# Tuning a nanobody against a bacterial NIPSNAP domain

The target is a bacterial NIPSNAP domain-containing protein, possibly one domain of a longer chain. The site is mostly helical, with a few strand residues alongside, and it mixes arginines and lysines with hydrophobic side chains.

Target sequence: MIVEMRTYTLRPGTHPEYLKVYEAMGMEAQKEILGHMVGYYSTEIGPLNQIIHMWAYDSLDERSERRAKLMKDPRWQKMLPELRKYIKSQETKILVPAPFVKIPKID

Starting nanobody: QLQLVESGGGLVQAGGSLRLSCTASGSAEYMGWFRQGPGKEREFVAVIIVISGKKYYVDSVKGRFTISRDNAKNTLYLQMNSLKSEDTAVYYCAANEEGDDFWDYWGKGTRVTVSS

Structure prediction before any mutation:
Amino acid sequence: MIVEMRTYTLRPGTHPEYLKVYEAMGMEAQKEILGHMVGYYSTEIGPLNQIIHMWAYDSLDERSERRAKLMKDPRWQKMLPELRKYIKSQETKILVPAPFVKIPKID
Amino acid sequence: QLQLVESGGGLVQAGGSLRLSCTASGSAEYMGWFRQGPGKEREFVAVIIVISGKKYYVDSVKGRFTISRDNAKNTLYLQMNSLKSEDTAVYYCAANEEGDDFWDYWGKGTRVTVSS
């Protein structure tokens, strides 16, 4: 099992609008298609103006396939131009959970 | 750094076919095609997962368009059959190195016009 941590750096002060658009237009599609949301956060202290969200997969192959299916989903396709307005950059890390951790799932 | 150059656009009658090509200077995790019609937002058309060869399409082109890749030539193709006037657009080749939501590398585009 792996956990992908995605970090979006947003234009200053735009995270409330980002979250509103995401929830209204794309959250259900992403949860359905990726399957296992671990968490979804905005930064309060530290590097500001970031959205951090995490997704669990059994393998990198599963991740690649689920993300390709997300790329074609009409709800996701409609949302992306709206979110583009707020996002300056993206980065991702593939994490290996420690053996003593249960990975949470957000329903 | 990754450079993408499209070719093969042109004028074609409805019901006709065109094959678009995209030569890439390197590889990525995903390669794909997007299009932008007159007065519209750019939209997803097709994606290929480079390693596995699995392919995904927007519903409006399923059965009519085929994405493929020649690994030896590092060239991406879009075979477009049964073209409709709504397929008129500038077609863009794109590459996505790490599966980002917003693709990192884009070609300049090639224009496809489908006449009735």

Numbering runs sequentially along each chain and follows no antibody scheme. All structures and binding effects here are computed rather than measured, so they may be mistaken. Mutations are always in the binder, and each mutant is built on and compared with the template, the best design so far.

## The long binder loop and the target's strands

The first mutant has phenylalanine in place of Gly99 and tryptophan in place of Phe102. Gly99 only grazes the target's Arg6 and Arg63, while Phe102 rests against its Leu80, Arg84, Ile87 and Gln90. This variant is predicted to be a weaker binder than the template. Phe99 reaches target Arg63 and Thr92 and makes backbone hydrogen bonds, but Trp102 and the binder's Asp101 both lose Gln90. Two larger side chains may shift the loop unfavorably.

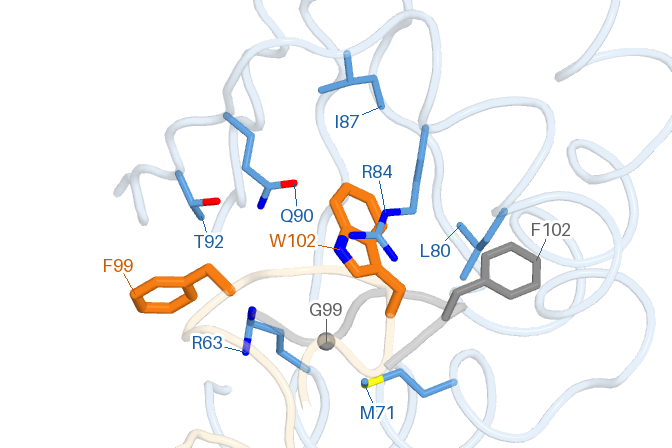
Phenylalanine at 99 and tryptophan at 102 (orange), with the old residues overlaid (gray), near target Arg63, Leu80, Arg84 and Thr92 (blue). Only one of the repeated predictions is pictured each time, with dashes for its possible hydrogen bonds; the text counts only contacts that most of the models share.

Next comes glycine in place of both Lys55 and Asp100. Lys55 has no lasting contact, and Asp100 leans on target Gln90. The pair is expected to improve binding greatly, and this mutant becomes the template. The Gly100 backbone hydrogen-bonds to target Arg67, while Gly55 stays out of contact. Glycine's flexibility may let the loop settle, though neither mutation is tested alone.

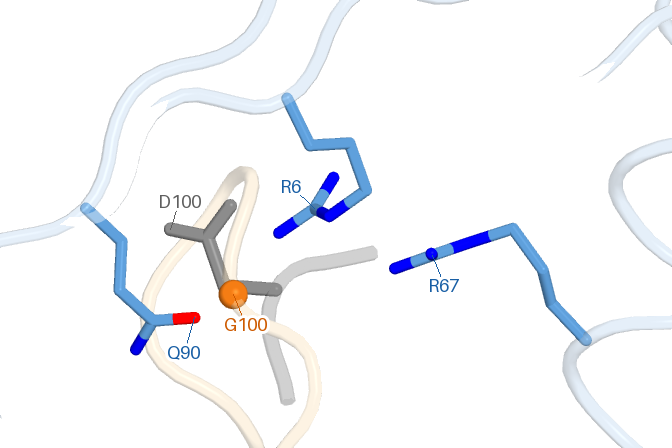
Glycine in place of Asp100, near target Arg6, Arg67 and Gln90.

Another mutant puts tyrosine in place of Asp101 and methionine in place of Trp103. Asp101 forms salt bridges with target Arg6 and Arg67 and hydrogen bonds with Tyr8 and Gln90; Trp103 lies against target Met71 and bonds to its backbone. In the model, this binder performs like the template, which is kept. Tyr101 contacts target Arg6, Arg67 and Trp76 and hydrogen-bonds to Gln30, while Met103 hardly reaches Met71. Gains and losses may cancel.

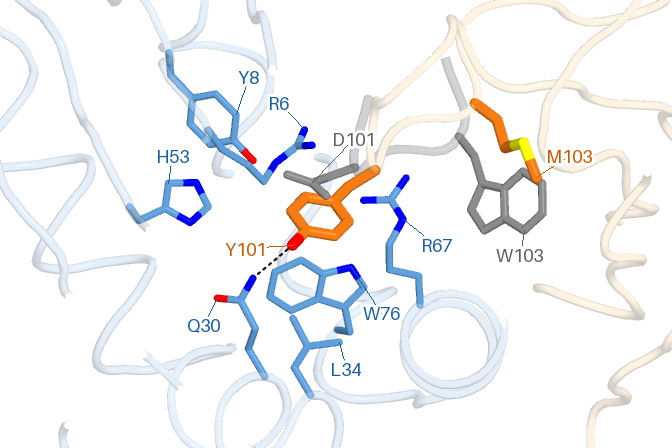
Tyrosine at 101 and methionine at 103, with target Arg6, Gln30, Arg67 and Trp76.

## The helix face around target Ala68

Leucine in place of Ile49 comes with alanine in place of Tyr56. Ile49 covers target Ser64, Glu65 and Ala68, and Tyr56 covers Ala68, Lys69 and Lys72. The predicted effect on binding is strongly unfavorable. Leu49 keeps only Ser64, Ala56 keeps only Ala68, and the binder's Tyr30 loses hold of Ser64. Altered branching and a missing ring probably leave the helix poorly covered.

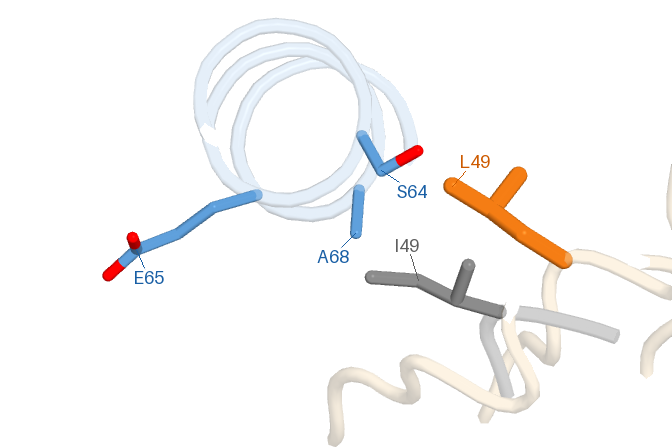
Leucine in place of Ile49, near target Ser64, Glu65 and Ala68.

Now take leucine in place of Tyr56, on that same helix, and glutamine in place of Gly99, whose backbone bonds to target Arg6. With both, the complex is predicted to be about as stable as before, and the template stays. Leu56 retains target Ala68 and Lys69, while Gln99 keeps the Arg6 bond and adds one to Thr92. Leucine seems to cover enough of the helix, although the glutamine could be masking a loss.

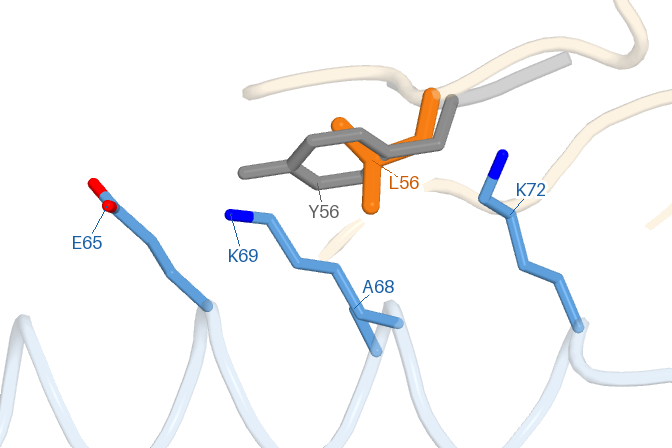
Leucine in place of Tyr56, near target Ala68, Lys69 and Lys72.

## The pocket by target Leu80 and its rim

Glutamate in place of Phe102 replaces a ring nestled among target Tyr8, Leu80, Arg84, Ile87 and Gln90. This variant is predicted to be a far weaker binder than the template. Glu102 forms a salt bridge with Arg84 but otherwise touches only Leu80. A charge pair apparently cannot repay the loss of a ring from a largely nonpolar pocket.

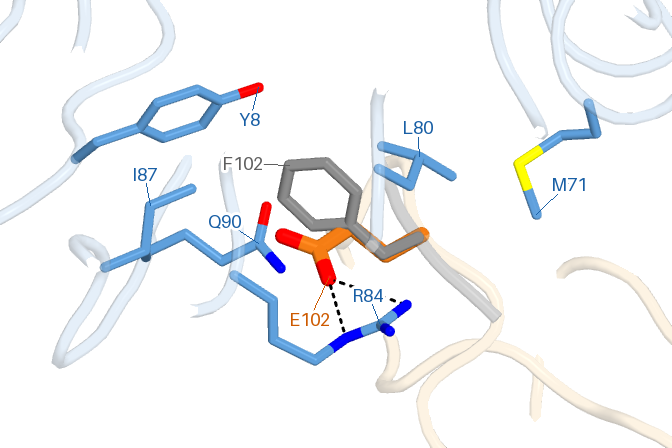
Glutamate in place of Phe102, with target Tyr8, Leu80, Arg84 and Ile87.

Tyrosine in place of Asp104 changes a residue that forms a salt bridge with target Arg84. The mutation is expected to weaken binding. Tyr104 lies against the arginine without pairing its charge, and the binder's Phe102 loses target Gln90. An acid seems better suited to the pocket's rim than to its interior.

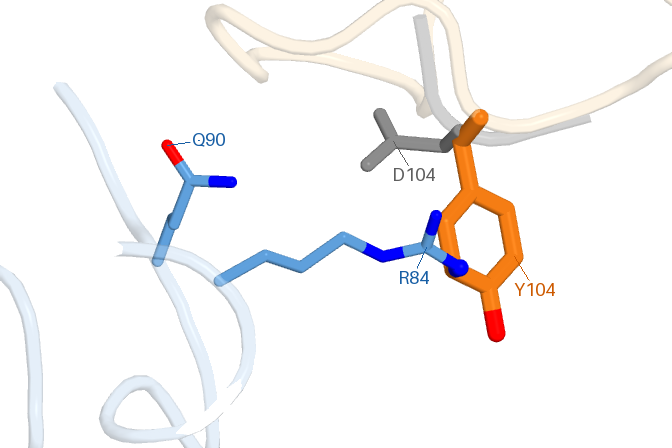
Tyrosine in place of Asp104, with target Arg84 and Gln90.

The next mutant has tyrosine in place of Phe102, the pocket residue, and isoleucine in place of Trp103, a partner of target Met71. In the prediction, it falls far short of the template. Tyr102 keeps the pocket contacts and hydrogen-bonds to target Tyr8; Ile103 leaves Met71, and its backbone bonds to target Arg84. Uncovering the methionine or burying a hydroxyl could each be costly.

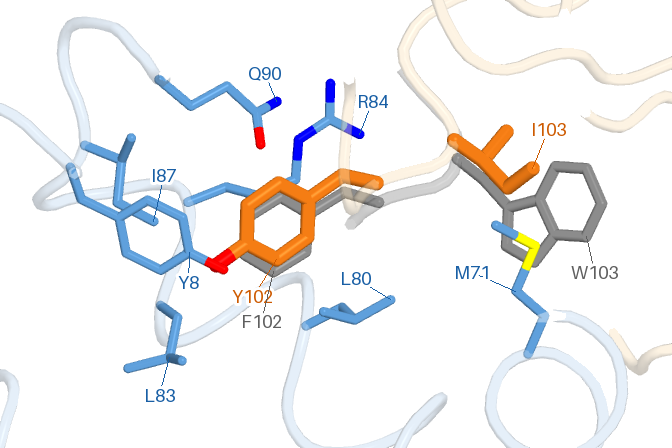
Tyrosine at 102 and isoleucine at 103, with target Tyr8, Met71, Leu80 and Arg84.

Arginine in place of Ile51 is paired with alanine in place of Asp101. Ile51 makes no persistent contact, whereas Asp101 engages target Arg6, Arg67, Tyr8 and Gln90. The computed effect on binding is favorable, and both mutations enter the template. Arg51 finds no steady partner, and Ala101 keeps only the backbone bond to Gln90. The contacts do not explain the gain; perhaps stripping water from the aspartate costs more than its salt bridges return.

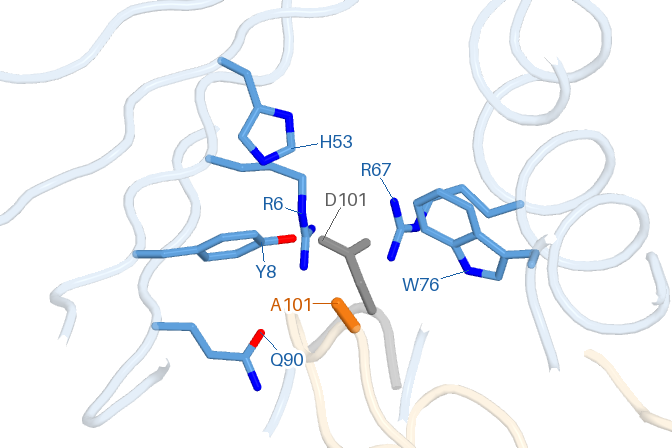
Alanine in place of Asp101, near target Arg6, Tyr8, Arg67 and Gln90.

## Around target Arg63 and Arg6

Isoleucine in place of Glu29 accompanies lysine in place of Ile49. Glu29 pairs with target Arg63, and Ile49 sits on Ser64, Glu65 and Ala68. If the binder acquires both, the complex is predicted to be much less stable. No reliable pose emerges, so new contacts cannot be read. Removing a salt bridge while putting charge into a packed surface is a plausible cause.

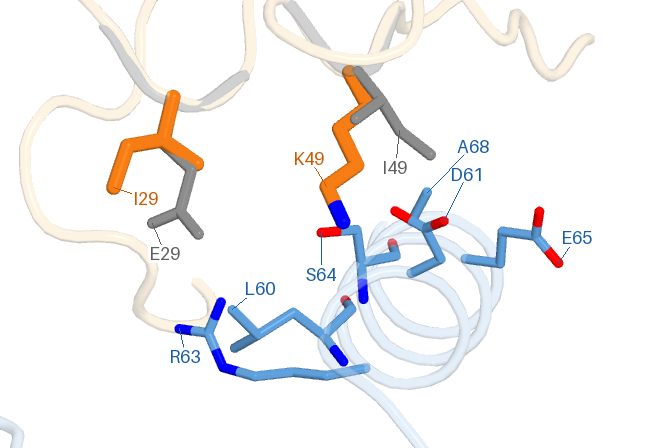
Isoleucine at 29 and lysine at 49, laid onto the template's pose near target Arg63, Ser64, Glu65 and Ala68.

Glutamine in place of Glu29 alters the partner of target Arg63 alone, keeping its size but removing its charge. The variant is modelled as a weaker binder than the template. Gln29 only brushes the arginine, which suggests that the charge is what matters here.

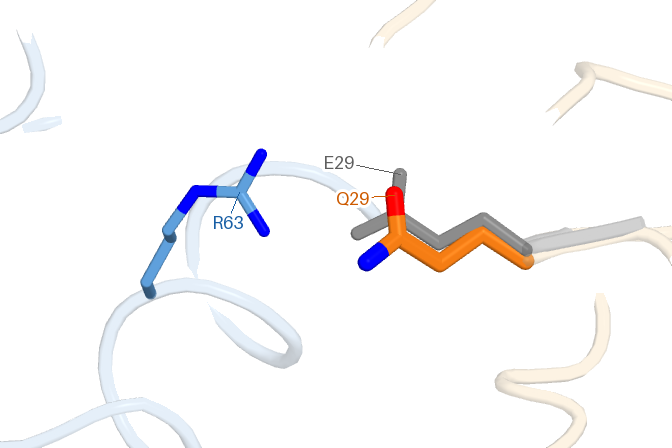
Glutamine in place of Glu29, beside target Arg63.

Glutamate in place of Gly99 adds a side chain where only the backbone bonds to target Arg6. This is expected to weaken binding. Glu99 keeps that bond and touches target Thr92, while other contacts rearrange. It forms no salt bridge, so an unpaired charge may be the cost, consistent with the earlier tolerance of neutral glutamine.

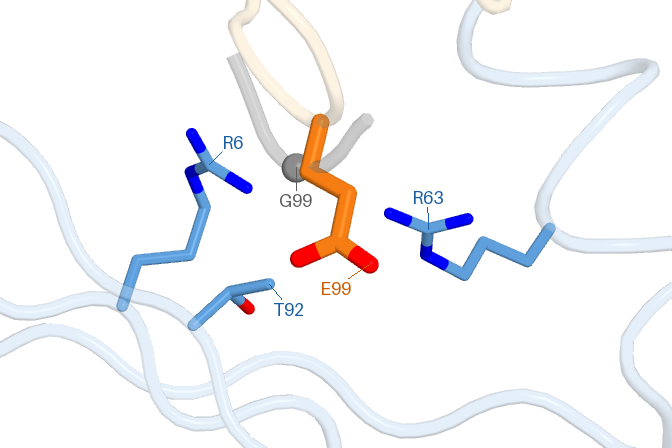
Glutamate in place of Gly99, near target Arg6, Arg63 and Thr92.

## From target Arg84 to Met71

Glutamate in place of Phe102 and tyrosine in place of Asp104 now come together, changing both the pocket ring and the acid paired with target Arg84. The binder bearing them is predicted to underperform the template by a wide margin. Glu102 turns toward target Arg67 and Met71, Tyr104 has no stable contact, and the loop's backbone bonds to Arg6 and Arg67 vanish. The loop appears to have lost its anchor.

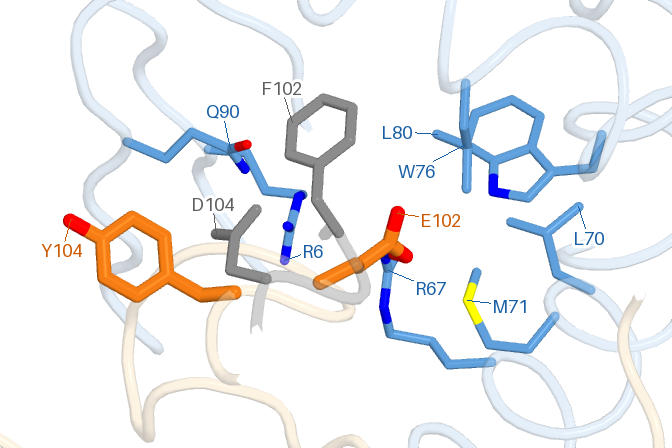
Glutamate at 102 and tyrosine at 104, with target Arg6, Arg67, Met71 and Leu80.

Isoleucine in place of Asn96 changes a polar residue that scarcely reaches target Met71. The predicted effect is favorable, and this mutant becomes the template. Ile96 packs against Met71, and the binder's Phe102 regains contact with target Tyr8. A hydrocarbon side chain probably suits the nonpolar methionine better than an amide does.

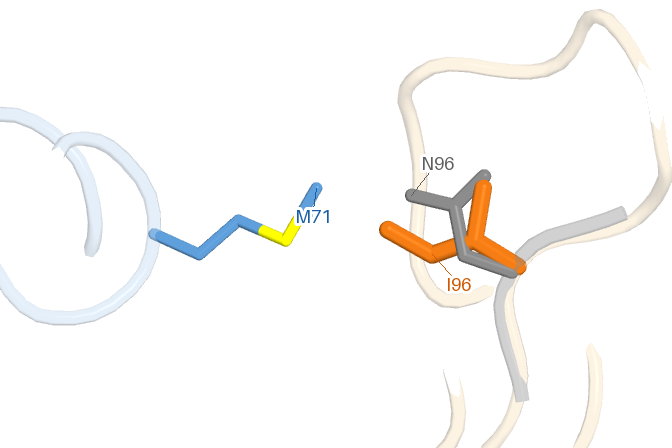
Isoleucine in place of Asn96, beside target Met71.

## Charges along the target helix

Glutamate in place of Tyr56 replaces a ring that now touches target Ala68 and Lys69. With this mutation, the modelled complex is about as stable as before, and the template is unchanged. Glu56 keeps both contacts and forms a salt bridge with target Lys72, but the binder's Lys62 also lies near that lysine. Repulsion may offset the attraction.

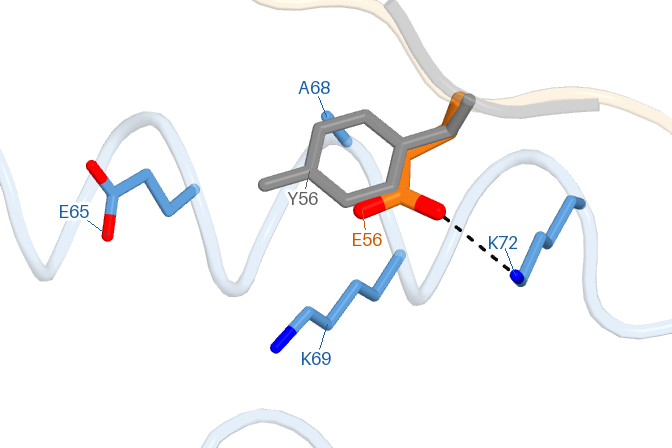
Glutamate in place of Tyr56, near target Ala68, Lys69 and Lys72.

Arginine in place of Glu29 is combined with serine in place of Gly100. Glu29 pairs with target Arg63, and the Gly100 backbone bonds to Arg67. This variant is predicted to bind more weakly than the template. Ser100 keeps its backbone bond and adds a hydrogen bond to target Gln90, but Arg29 faces the like charge of Arg63. Given the glutamine result at 29, the charge reversal is the likelier cause.

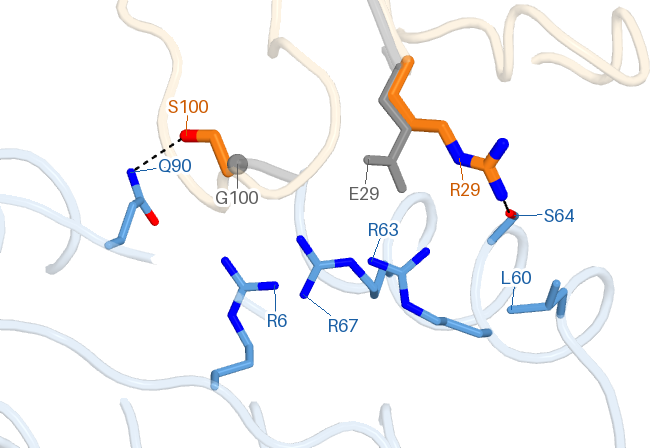
Arginine at 29 and serine at 100, with target Arg63, Arg67 and Gln90.

Another mutant has arginine in place of Tyr30 and aspartate in place of Tyr56. Tyr30 bonds to the backbone of target Ser64 and covers Ala68 and Met71; Tyr56 covers Ala68 and Lys69. The pair is expected to weaken binding severely. The binder cannot be placed with confidence, so any reason is tentative. Since position 56 accepts glutamate, suspicion falls more on the change at 30.

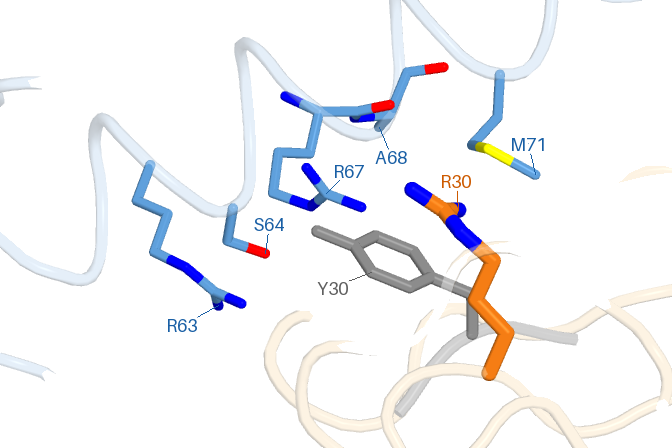
Arginine in place of Tyr30, with target Ser64, Arg67, Ala68 and Met71.

## The pocket between target Tyr8 and Ile87

Tryptophan in place of Phe102, this time alone, enlarges the ring that touches target Tyr8, Leu80, Arg84, Ile87 and Gln90. This binder is predicted to perform like the template, so phenylalanine stays. Trp102 keeps all those contacts and hydrogen-bonds to the Leu80 backbone. The pocket seems to accept either ring, hinting that the first mutant's loss involves Phe99, although the template has since changed.

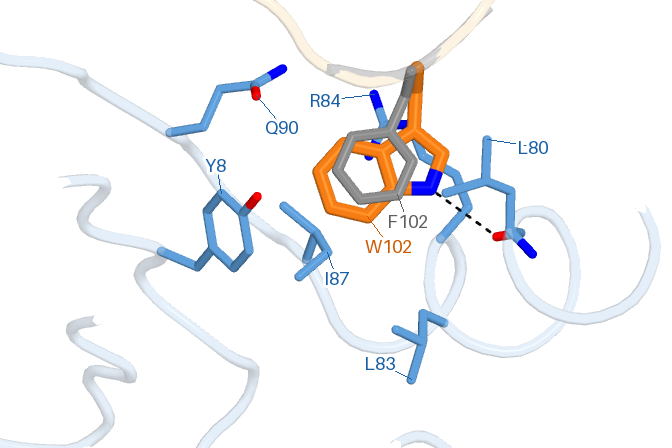
Tryptophan in place of Phe102, among target Tyr8, Leu80, Arg84, Ile87 and Gln90.

Glutamine in place of Gly99 joins alanine in place of Phe102, changing the residue bonded to target Arg6 and the one filling the pocket. The computed effect on binding is strongly unfavorable. Ala102 reaches only target Leu80, and Gln99 touches Thr92 but loses Arg6. Because glutamine at 99 is tolerated in another pairing, the emptied pocket is the likelier cause.

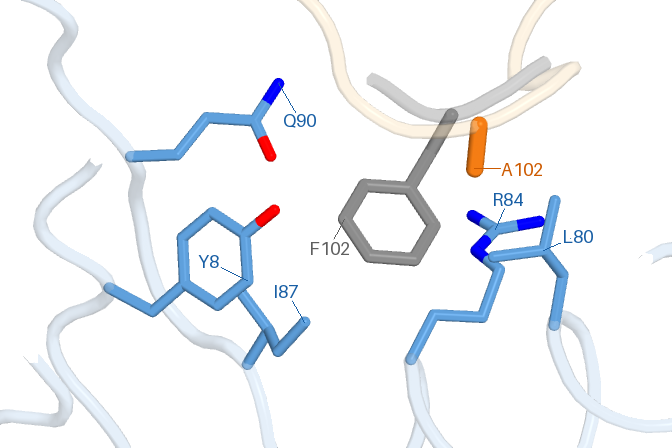
Alanine in place of Phe102, with target Tyr8, Leu80, Arg84, Ile87 and Gln90.

## The whole interface

The best design has arginine in place of Ile51, glycine in place of Lys55 and Asp100, isoleucine in place of Asn96 and alanine in place of Asp101. It is predicted to bind far better than the start, with a confidently modelled interface.

Final nanobody: QLQLVESGGGLVQAGGSLRLSCTASGSAEYMGWFRQGPGKEREFVAVIIVRSGKGYYVDSVKGRFTISRDNAKNTLYLQMNSLKSEDTAVYYCAAIEEGGAFWDYWGKGTRVTVSS

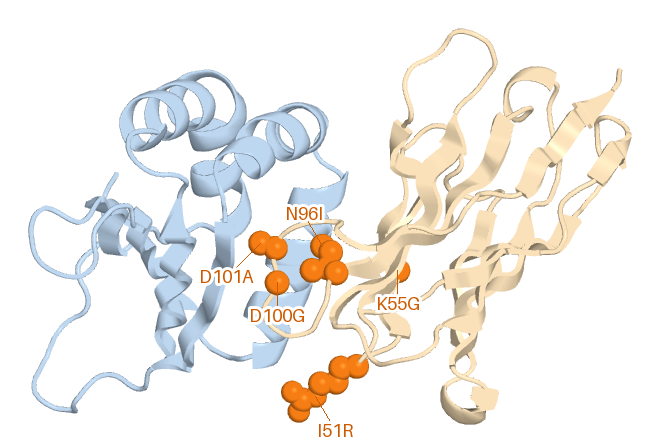
The final complex, with the target pale blue, the binder pale orange and side chains that differ from the start as orange spheres.

The predictions favor phenylalanine or tryptophan at binder position 102, filling the pocket by target Leu80 and Ile87. They also favor nonpolar cover for the target helix: the binder's Tyr30, Ile96 and Trp103 surround target Met71, and its Ile49 lies over target Ala68. Position 56 is more permissive, accepting tyrosine, glutamate and apparently leucine.

Acids are favored at binder positions 29 and 104, opposite target Arg63 and Arg84. At 99 to 101, the best design uses small residues whose backbones bond to target Arg6, Arg67 and Gln90. The target's many arginines do not make every acid useful, and the predictions argue against glutamate at 99 or 102. They also disfavor shrinking the pocket residue, removing the acids at 29 and 104 and, on the less certain evidence of paired mutations, placing positive charge at 30 or 49.